A binder for this site has to handle two kinds of chemistry at once. The target, a RelE/ParE family toxin from a type II toxin-antitoxin system of Cloacibacillus, presents a mostly helical surface where charged side chains lie beside greasy ones. Covering the greasy groups is generally favorable, while burying a charge without a partner is costly.

The target sequence: MGSFEVRFLEAALSDLEEITIYIATENKEAVKELHALIITRAKELSTLPYRGPKVPDEKISAMGFRYLSIGKYLIFYKTEKDTVFIHRILDGRRDYPWLF

The starting binder, a 118-residue nanobody: QWQLVESGGGLVQAGGSLRLSCTASGFTISTNGMGWYRQTAGNEREWVAFIKTDGGIRYADSVKGRFTISRDNAKNTVYLQMNSLKPEDTAVYYCAAYDRRDLAYVHWGQGTPVTVSS

The two are predicted to dock like this:
Amino acid sequence: MGSFEVRFLEAALSDLEEITIYIATENKEAVKELHALIITRAKELSTLPYRGPKVPDEKISAMGFRYLSIGKYLIFYKTEKDTVFIHRILDGRRDYPWLF
Amino acid sequence: QWQLVESGGGLVQAGGSLRLSCTASGFTISTNGMGWYRQTAGNEREWVAFIKTDGGIRYADSVKGRFTISRDNAKNTVYLQMNSLKPEDTAVYYCAAYDRRDLAYVHWGQGTPVTVSS
Repeated sequence: MGSFEVRFLEAALSDLEEITIYIATENKEAVKELHALIITRAKELSTLPYRGPKVPDEKISAMGFRYLSIGKYLIFYKTEKDTVFIHRILDGRRDYPWLF
Repeated sequence: QWQLVESGGGLVQAGGSLRLSCTASGFTISTNGMGWYRQTAGNEREWVAFIKTDGGIRYADSVKGRFTISRDNAKNTVYLQMNSLKPEDTAVYYCAAYDRRDLAYVHWGQGTPVTVSS
């Protein structure tokens, strides 16, 4: 089984930026723990790129998106050729179909 | 060697205005997210406002319509314009920068105290 490269797109980095700034109220270790968990779960996609379920929204699913859950956050990704692209990292309680 | 220096704090009467400045050195603010936080004695640091790298702006509900965050990339400086100040806005205000080179790290300034008297 081949390995996939995992890349974070600019929008996902911007999402991480917002999450970091929003929760960086108490200590940098809490932020580091969240980021490490996100990175670890994203790296699992290098060997299992289709493990995440398809996004329930019909329009977004038709575009080829899948997701992983980490606490209240959803990591939205798409696999093209030998690369997994991390597109967005969003609070799952938001109306995220409007953000695509 | 990233440094953030806040200024512009002070004593002001309720209903007044202050403009806080945060000057960065060691990095360019235009390529990093920037924010303002505040902290009162004995409480957790509270998020106030931020500008994302892409220019998107967010405010805490408690300051919407009264505070404005902005940046001047030529001066490598972020501002917080605080209008219609209330006694509950009394806090030490901190500038913060998100380090995109280290996805887990936020840099903090030393803080500038603001006191709003009634």

Every structure and outcome here is a computed prediction, with no experimental confirmation. Numbering runs sequentially along each chain and follows no antibody scheme. Residues belong to the nanobody unless marked as the target's. Each candidate is built from, and compared with, the best design so far, called the template.

Problem: The model cannot place the starting nanobody reliably, so its contacts are unknown. What happens with histidine in place of Lys52 in the CDR2 loop, plus valine in place of Leu103 and leucine in place of Val106 in CDR3?

Solution: Predicted affinity decreases. The placement remains uncertain, leaving no contacts to explain why.

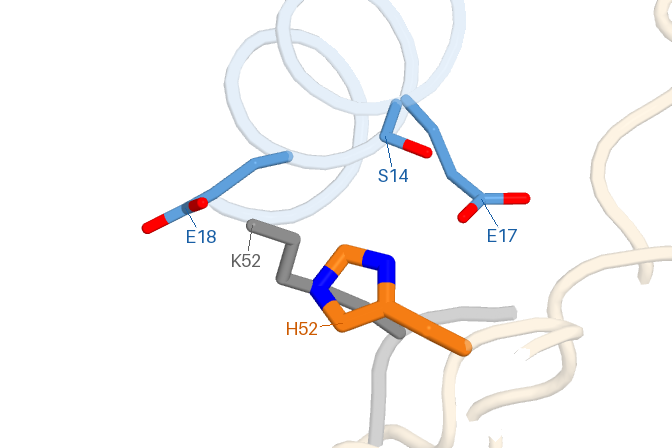
Histidine (orange) in place of Lys52 (gray), with target Ser14, Glu17 and Glu18 (blue). The close-ups each come from a single predicted structure, whose polar contacts are dashed; the discussion ignores those that don't recur across predictions.

Problem: From the same start, what about threonine in place of Lys52, valine in place of Thr53 and glutamine in place of Tyr98?

Solution: This candidate is less likely to bind, by the model. It too lacks a dependable pose, and no single substitution can be blamed.

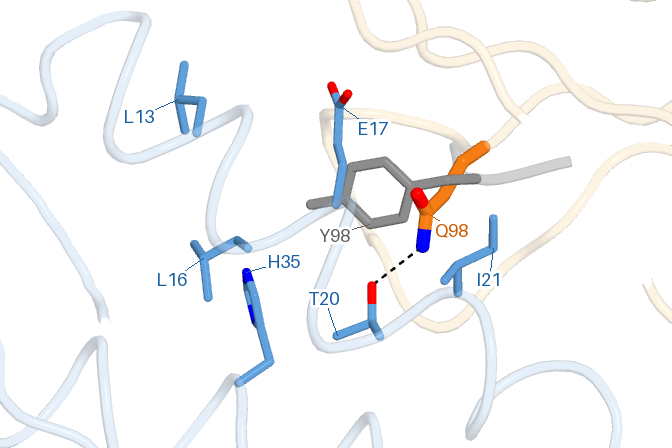
Glutamine in place of Tyr98, with target Glu17, Thr20 and Ile21.

Problem: What does serine in place of Ala104, in CDR3, do alone?

Solution: The prediction is essentially unchanged. The added hydroxyl does not settle the pose, and the start remains the template.

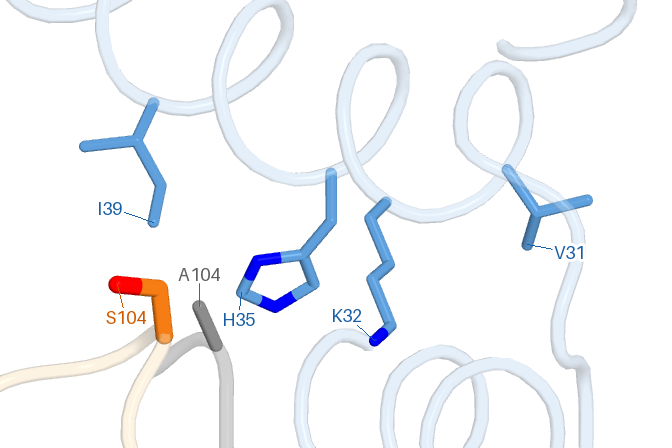
Serine in place of Ala104, with target Val31, Lys32 and His35.

Problem: What follows from aspartate in place of Thr31 in CDR1 and leucine in place of Tyr98 in CDR3?

Solution: The result is a predicted gain, and this becomes the template. A defined pose appears, with Leu98 against target Glu17 and Thr20, while Asp31 makes no lasting contact. A smaller side chain at 98 may let the helix approach, although the two substitutions are not tested separately.

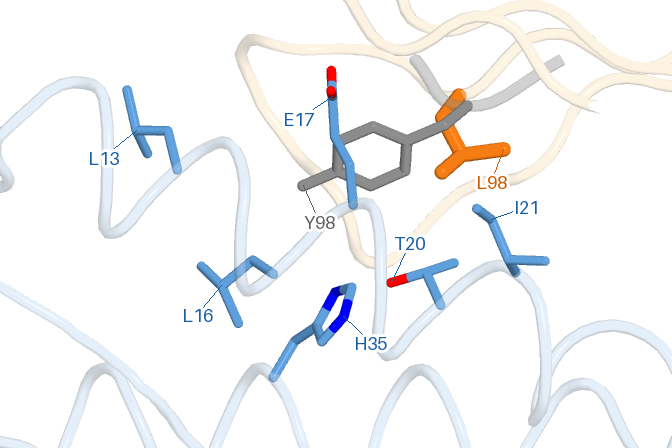
Leucine in place of Tyr98, with target Glu17, Thr20 and Ile21.

Problem: In CDR2, Lys52 and Asp54 hydrogen-bond to target Ser14, while Lys52 and Arg58 form salt bridges with target Glu18. What comes of asparagine in place of Lys52, alanine in place of Asp54 and leucine in place of Arg58?

Solution: Predicted affinity decreases sharply, and the pose becomes uncertain. Removing this much of the polar network at once may leave the loop unanchored.

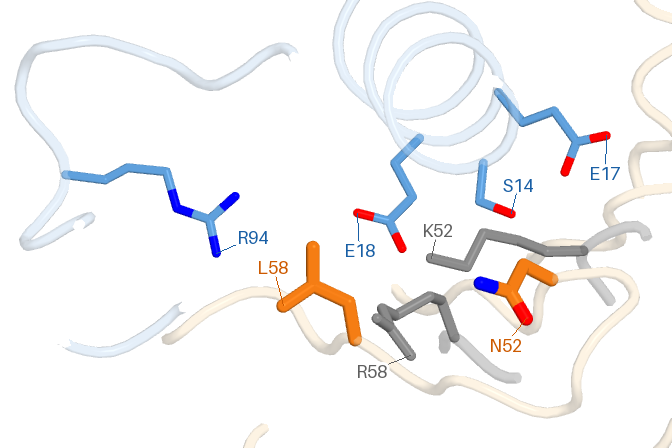
Asparagine in place of Lys52 and leucine in place of Arg58, with target Ser14, Glu17 and Glu18.

Problem: Phe50 in CDR2 rests on target Ile21. Leu103 meets target Leu16 and His35, with a backbone hydrogen bond to the latter. How do tyrosine in place of Phe50 and isoleucine in place of Leu103 fare?

Solution: The pair is inferior by the score. No reliable placement survives, so the contacts cannot show whether the added hydroxyl or the shifted branch is responsible.

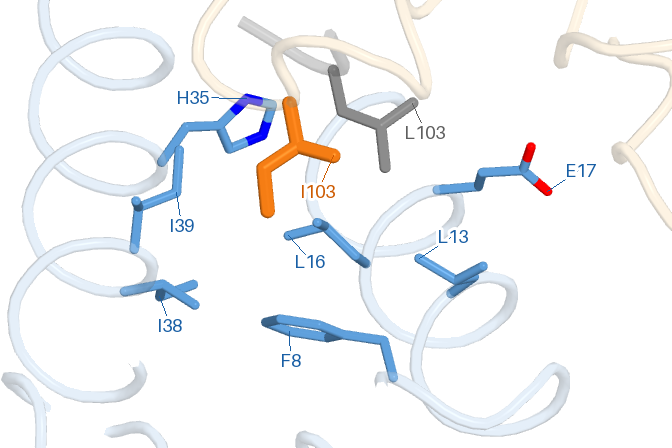
Isoleucine in place of Leu103, with target Leu13, Leu16 and His35.

Problem: Ala104 now lies against target Lys32 and His35, its backbone hydrogen-bonded to the histidine. What does serine in place of Ala104 do here?

Solution: Predicted affinity holds level, and the template stays. Ser104 only grazes target His35 and Ile39, while Leu103 shifts from target His35 to Leu13. The loop seems able to adjust at little cost.

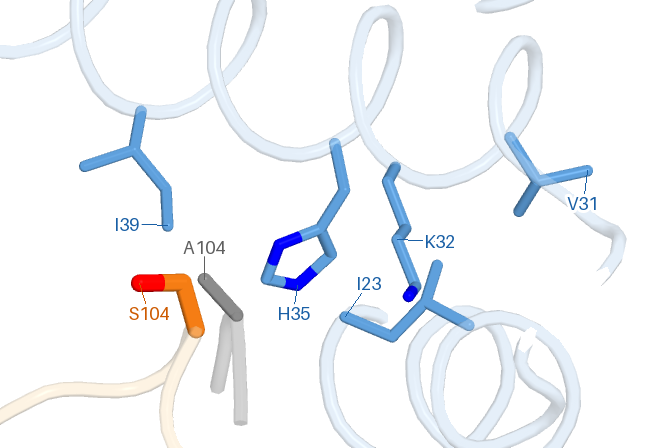
Serine in place of Ala104, with target Lys32, His35 and Ile39.

Problem: Lys52 touches target Glu17 besides bonding to target Ser14 and Glu18. What is the effect of leucine in place of Lys52?

Solution: By the model, the candidate is about as likely to bind, so the template keeps lysine. Leu52 retains contact with target Glu17 but forms neither polar bond, and Leu103 no longer leans on target His35. Lysine's bonds may do little more than repay the cost of shedding water.

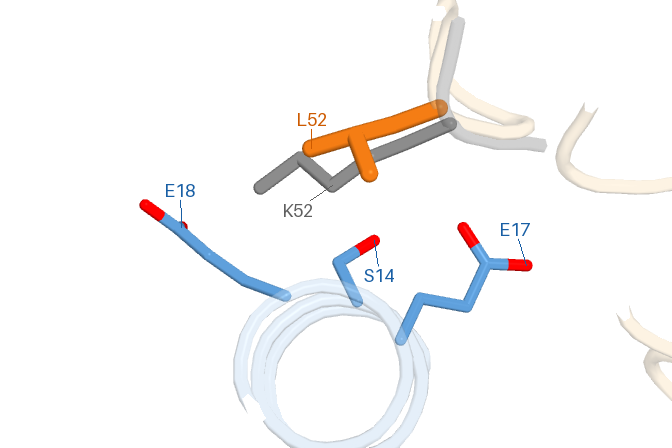
Leucine in place of Lys52, with target Ser14, Glu17 and Glu18.

Problem: Leu98 sits against target Glu17 and Thr20. What happens with valine in place of Leu98?

Solution: Predicted affinity increases greatly, giving a new template. Val98 keeps both neighbors and adds target Ile21. Framework Arg45 reaches target Thr25, and Arg100 leaves target Leu13. Leu103 gives up target His35 for target Leu13 and a backbone hydrogen bond to target Thr20. Valine, shorter and branched nearer the backbone, probably seats the nanobody more closely on the helix.

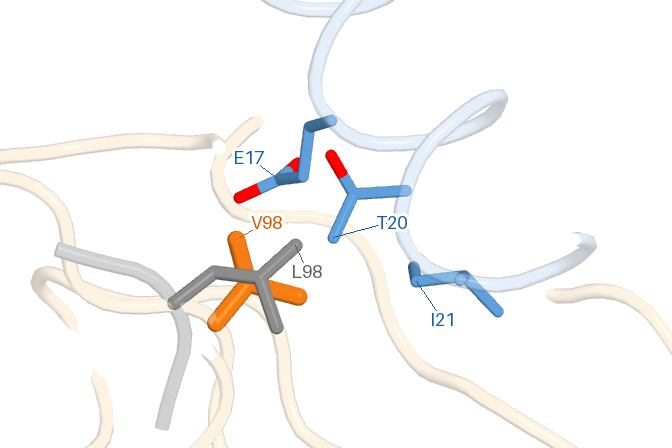
Valine in place of Leu98, with target Glu17, Thr20 and Ile21.

Problem: With Val98 touching target Glu17, Thr20 and Ile21, how does asparagine in place of Val98 compare?

Solution: It brings a large predicted loss. Asn98 retains only target Thr20, while Arg45 and Trp108 lose target Thr25 and Ala24, respectively. Arg100 regains target Leu13 and forms a salt bridge with target Glu17, without making up the difference. Small size is apparently insufficient here if the side chain is polar.

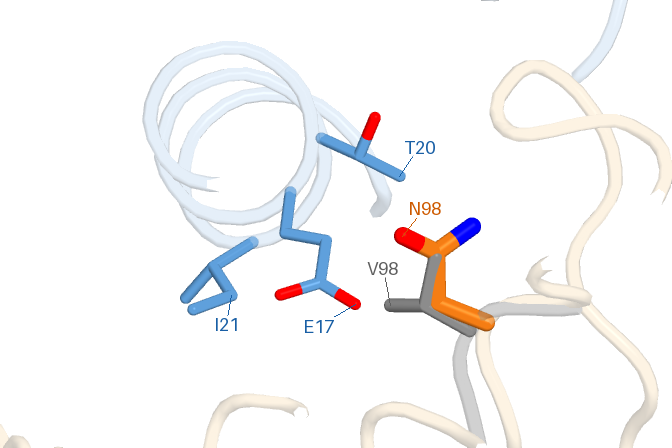
Asparagine in place of Val98, with target Glu17, Thr20 and Ile21.

Problem: In this template, Ala104 contacts target Val31, Lys32 and His35. What does serine in place of Ala104 bring?

Solution: The two are roughly tied by the score, and alanine stays. Serine keeps the same neighbors, suggesting that its hydroxyl fits but finds no useful partner.

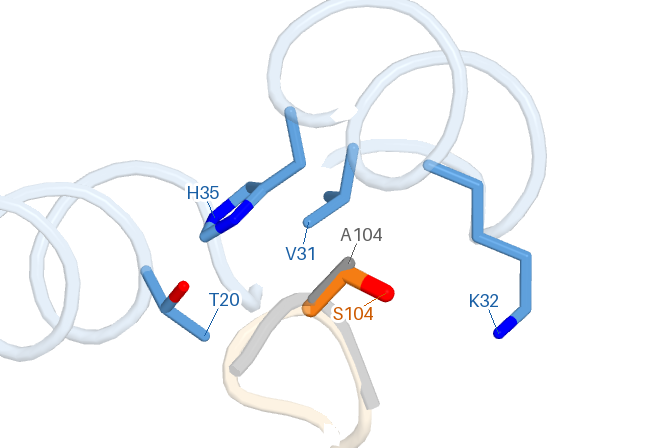
Serine in place of Ala104, with target Val31, Lys32 and His35.

Problem: Lys52 hydrogen-bonds to target Ser14 and lies along target Glu18, pairing with its charge. What about tyrosine in place of Lys52?

Solution: The candidate is far less likely to bind, by the model, and has no trustworthy pose. Since leucine is tolerated here in an earlier template, the bulky, rigid ring is a likelier cause than the missing charge.

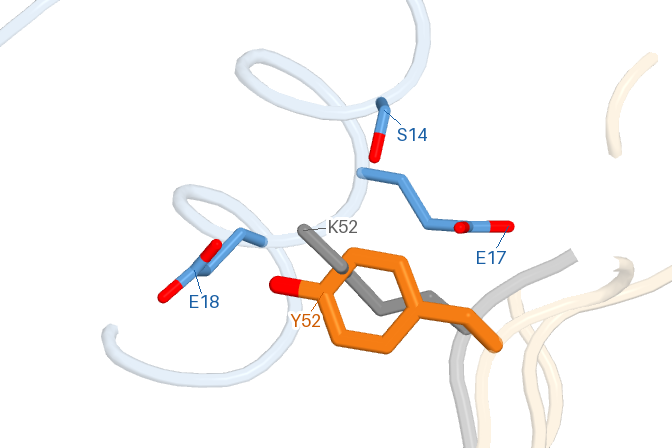
Tyrosine in place of Lys52, overlaid on the template's pose, with target Ser14, Glu17 and Glu18.

Problem: Leu103 nestles against target Leu13 and Leu16, its backbone bonded to target Thr20. How does isoleucine in place of Leu103 fare alone?

Solution: Predicted affinity decreases. Ile103 keeps the backbone bond and target Leu16, but exchanges target Leu13 for His35. The two side chains are isomers, so shape probably decides, with leucine's more distant branch better fitting the target's leucines.

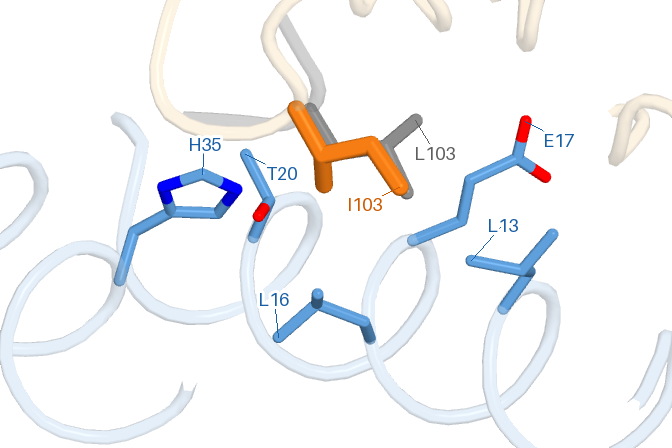
Isoleucine in place of Leu103, with target Leu13, Leu16, Thr20 and His35.

Problem: Phe50 covers target Glu18, Ile21 and Tyr22, and Ala104 meets target Val31, Lys32 and His35. What follows from aspartate in place of Phe50 and glutamate in place of Ala104?

Solution: The predicted loss is large, and the model can no longer place the nanobody reliably. A carboxylate at 50 could repel target Glu18 and sit poorly on target Ile21, though the substitution at 104 may also contribute.

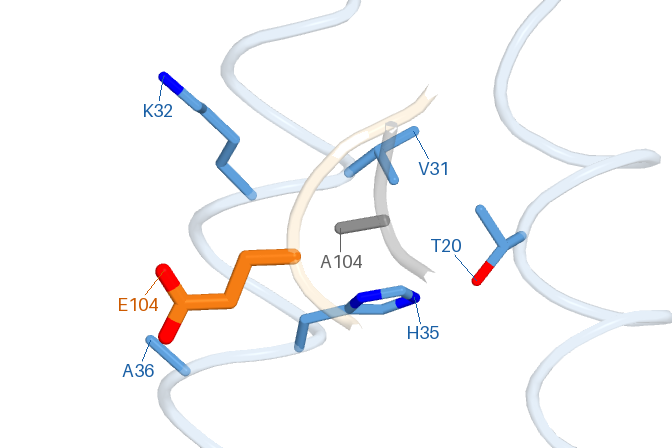
Glutamate in place of Ala104, with target Val31, Lys32 and His35.

Problem: Phe50 and Ala104 have those same contacts, and Val98 touches target Glu17, Thr20 and Ile21. What about valine in place of Phe50, leucine in place of Val98 and tyrosine in place of Ala104?

Solution: By the score, this candidate is inferior. Val50 keeps only target Ile21, and Leu98 only target Thr20. Tyr104 moves onto target Leu13, Leu16, Glu17 and Thr20, while Leu103 loses target Leu13. The large ring may rearrange CDR3, but its effect is entangled with the other two.

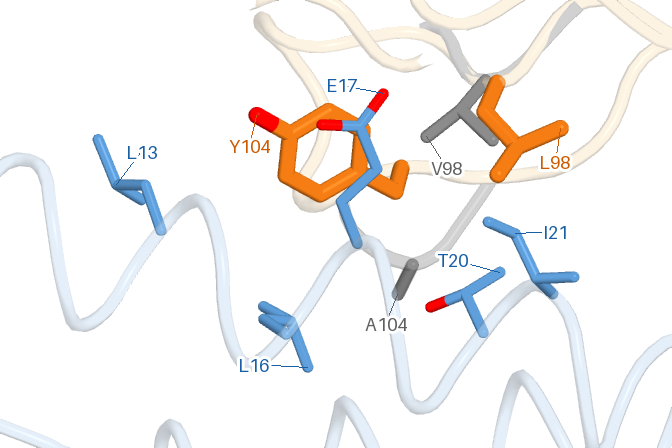
Tyrosine in place of Ala104 and leucine in place of Val98, with the template overlaid on the new pose and target Leu13, Leu16, Glu17 and Thr20.

Problem: Lys52 bonds to target Ser14 and Glu18, Thr53 to target Glu17, and Arg58 to target Glu18. What comes of leucine in place of Lys52, serine in place of Thr53 and asparagine in place of Arg58?

Solution: This candidate is more likely to bind, by the model, and becomes the template. Leu52 lies against target Glu17 and Glu18, Ser53 preserves the backbone and side-chain hydrogen bonds to target Glu17, and Asn58 hydrogen-bonds to target Tyr22. Nonpolar contact and neutral bonds may serve better than the salt bridges, though the credit belongs to the set.

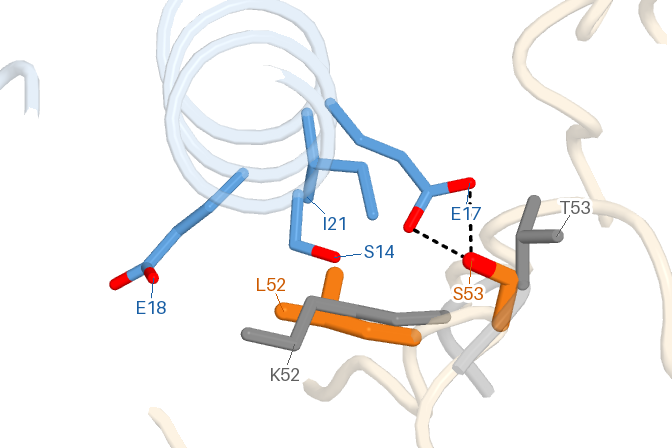
Leucine in place of Lys52 and serine in place of Thr53, with target Ser14, Glu17 and Glu18.

Problem: Asp31 brushes target Glu17, Val98 meets target Glu17, Thr20 and Ile21, and Ala104 touches target Lys32 and His35. How do asparagine in place of Asp31, leucine in place of Val98 and serine in place of Ala104 fare?

Solution: Predicted affinity decreases steeply. Asn31 has no stable contact, and positions 98 and 104 keep their neighbors. Asn58 loses its bond to target Tyr22, and Leu103 trades target Leu13 for Glu17. The earlier single substitutions make leucine the main suspect, its extra length perhaps nudging the interface out of register.

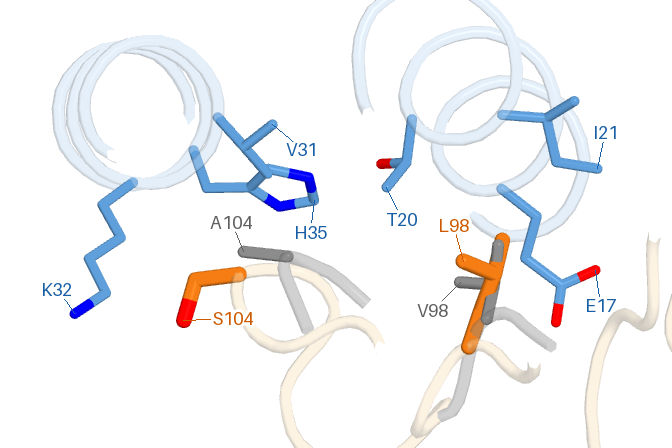
Leucine in place of Val98 and serine in place of Ala104, with target Thr20, Ile21, Lys32 and His35.

Problem: Phe50 still spans target Glu18, Ile21 and Tyr22. What does serine in place of Phe50 do?

Solution: Predicted affinity hardly moves, and the template keeps phenylalanine. Ser50 touches only target Ile21, while Trp47, Leu52 and Asn58 lose their links to target Ile21, Glu17 and Tyr22, respectively. The contacts do not explain why this costs so little.

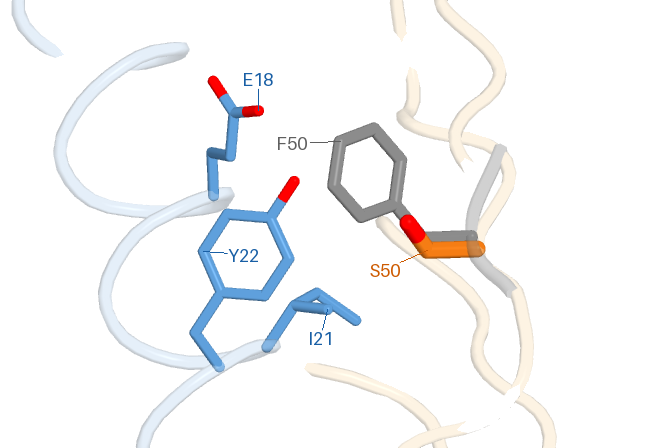
Serine in place of Phe50, with target Glu18, Ile21 and Tyr22.

Problem: Leu52 rests on target Glu17 and Glu18, Gly56 has no regular partner, and Ala104 meets target Lys32 and His35. What happens with lysine in place of Leu52, arginine in place of Gly56 and valine in place of Ala104?

Solution: The candidate is far inferior by the score. Lys52 restores its salt bridge to target Glu18, and both it and Arg56 hydrogen-bond to target Ser14. Val104 keeps alanine's neighbors, Leu103 gains a backbone bond to target His35, and Arg45 loses target Thr25. Crowded positive charges or extra bulk at 104 might outweigh the new bonds, but the cause is unresolved.

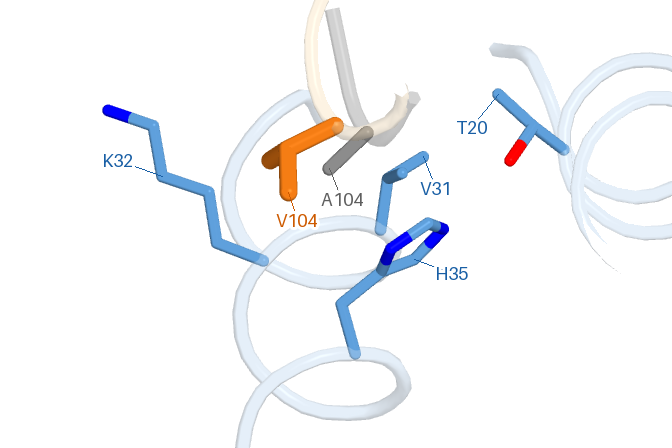
Valine in place of Ala104, with target Val31, Lys32 and His35.

The best design overall carries Asp31, Leu52, Ser53, Asn58 and Val98. It shows a large predicted gain over the start, and its interface is modelled with moderate confidence.

Its sequence: QWQLVESGGGLVQAGGSLRLSCTASGFTISDNGMGWYRQTAGNEREWVAFILSDGGINYADSVKGRFTISRDNAKNTVYLQMNSLKPEDTAVYYCAAVDRRDLAYVHWGQGTPVTVSS

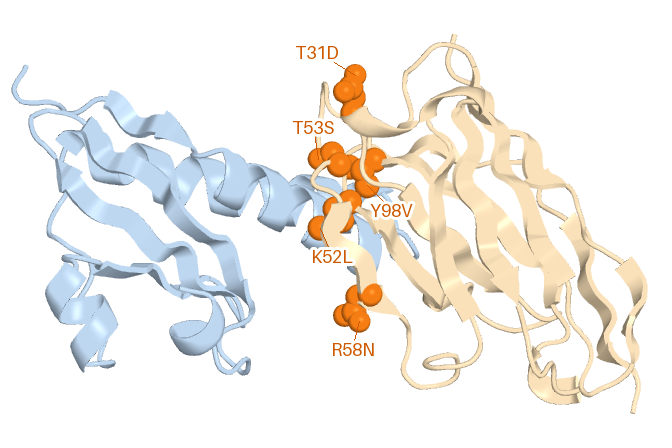
The final complex, with the target pale blue, the nanobody pale orange and side chains that differ from the start as orange spheres.

The predictions favor a binder that fits closely along the target helix from Leu13 to Tyr22. The clearest preference is a compact, nonpolar valine at 98, against target Glu17, Thr20 and Ile21. Leucine is favored at 103, where it meets target Leu13 and Leu16. Small residues suit 104, with alanine and serine performing alike.

In CDR2, the favored combination is leucine at 52 across the target's glutamates, serine at 53 bonding to target Glu17, and asparagine at 58 bonding to target Tyr22. Phe50 makes broad contact, yet serine does about as well in the final setting. The backbone of Gly33 also bonds to target Glu17, and Tyr37, Arg45, Trp47, Val106 and Trp108 together cover target Ile21, Tyr22, Ala24 and Thr25, although none of these binder positions is varied alone.

The predictions argue against asparagine or the longer leucine at 98, tyrosine at 52 and isoleucine at 103, and against acidic residues at 50 and 104 together. On this partly charged surface, they favor side chains of fitting size and shape, and an added salt bridge is no guarantee of a predicted gain.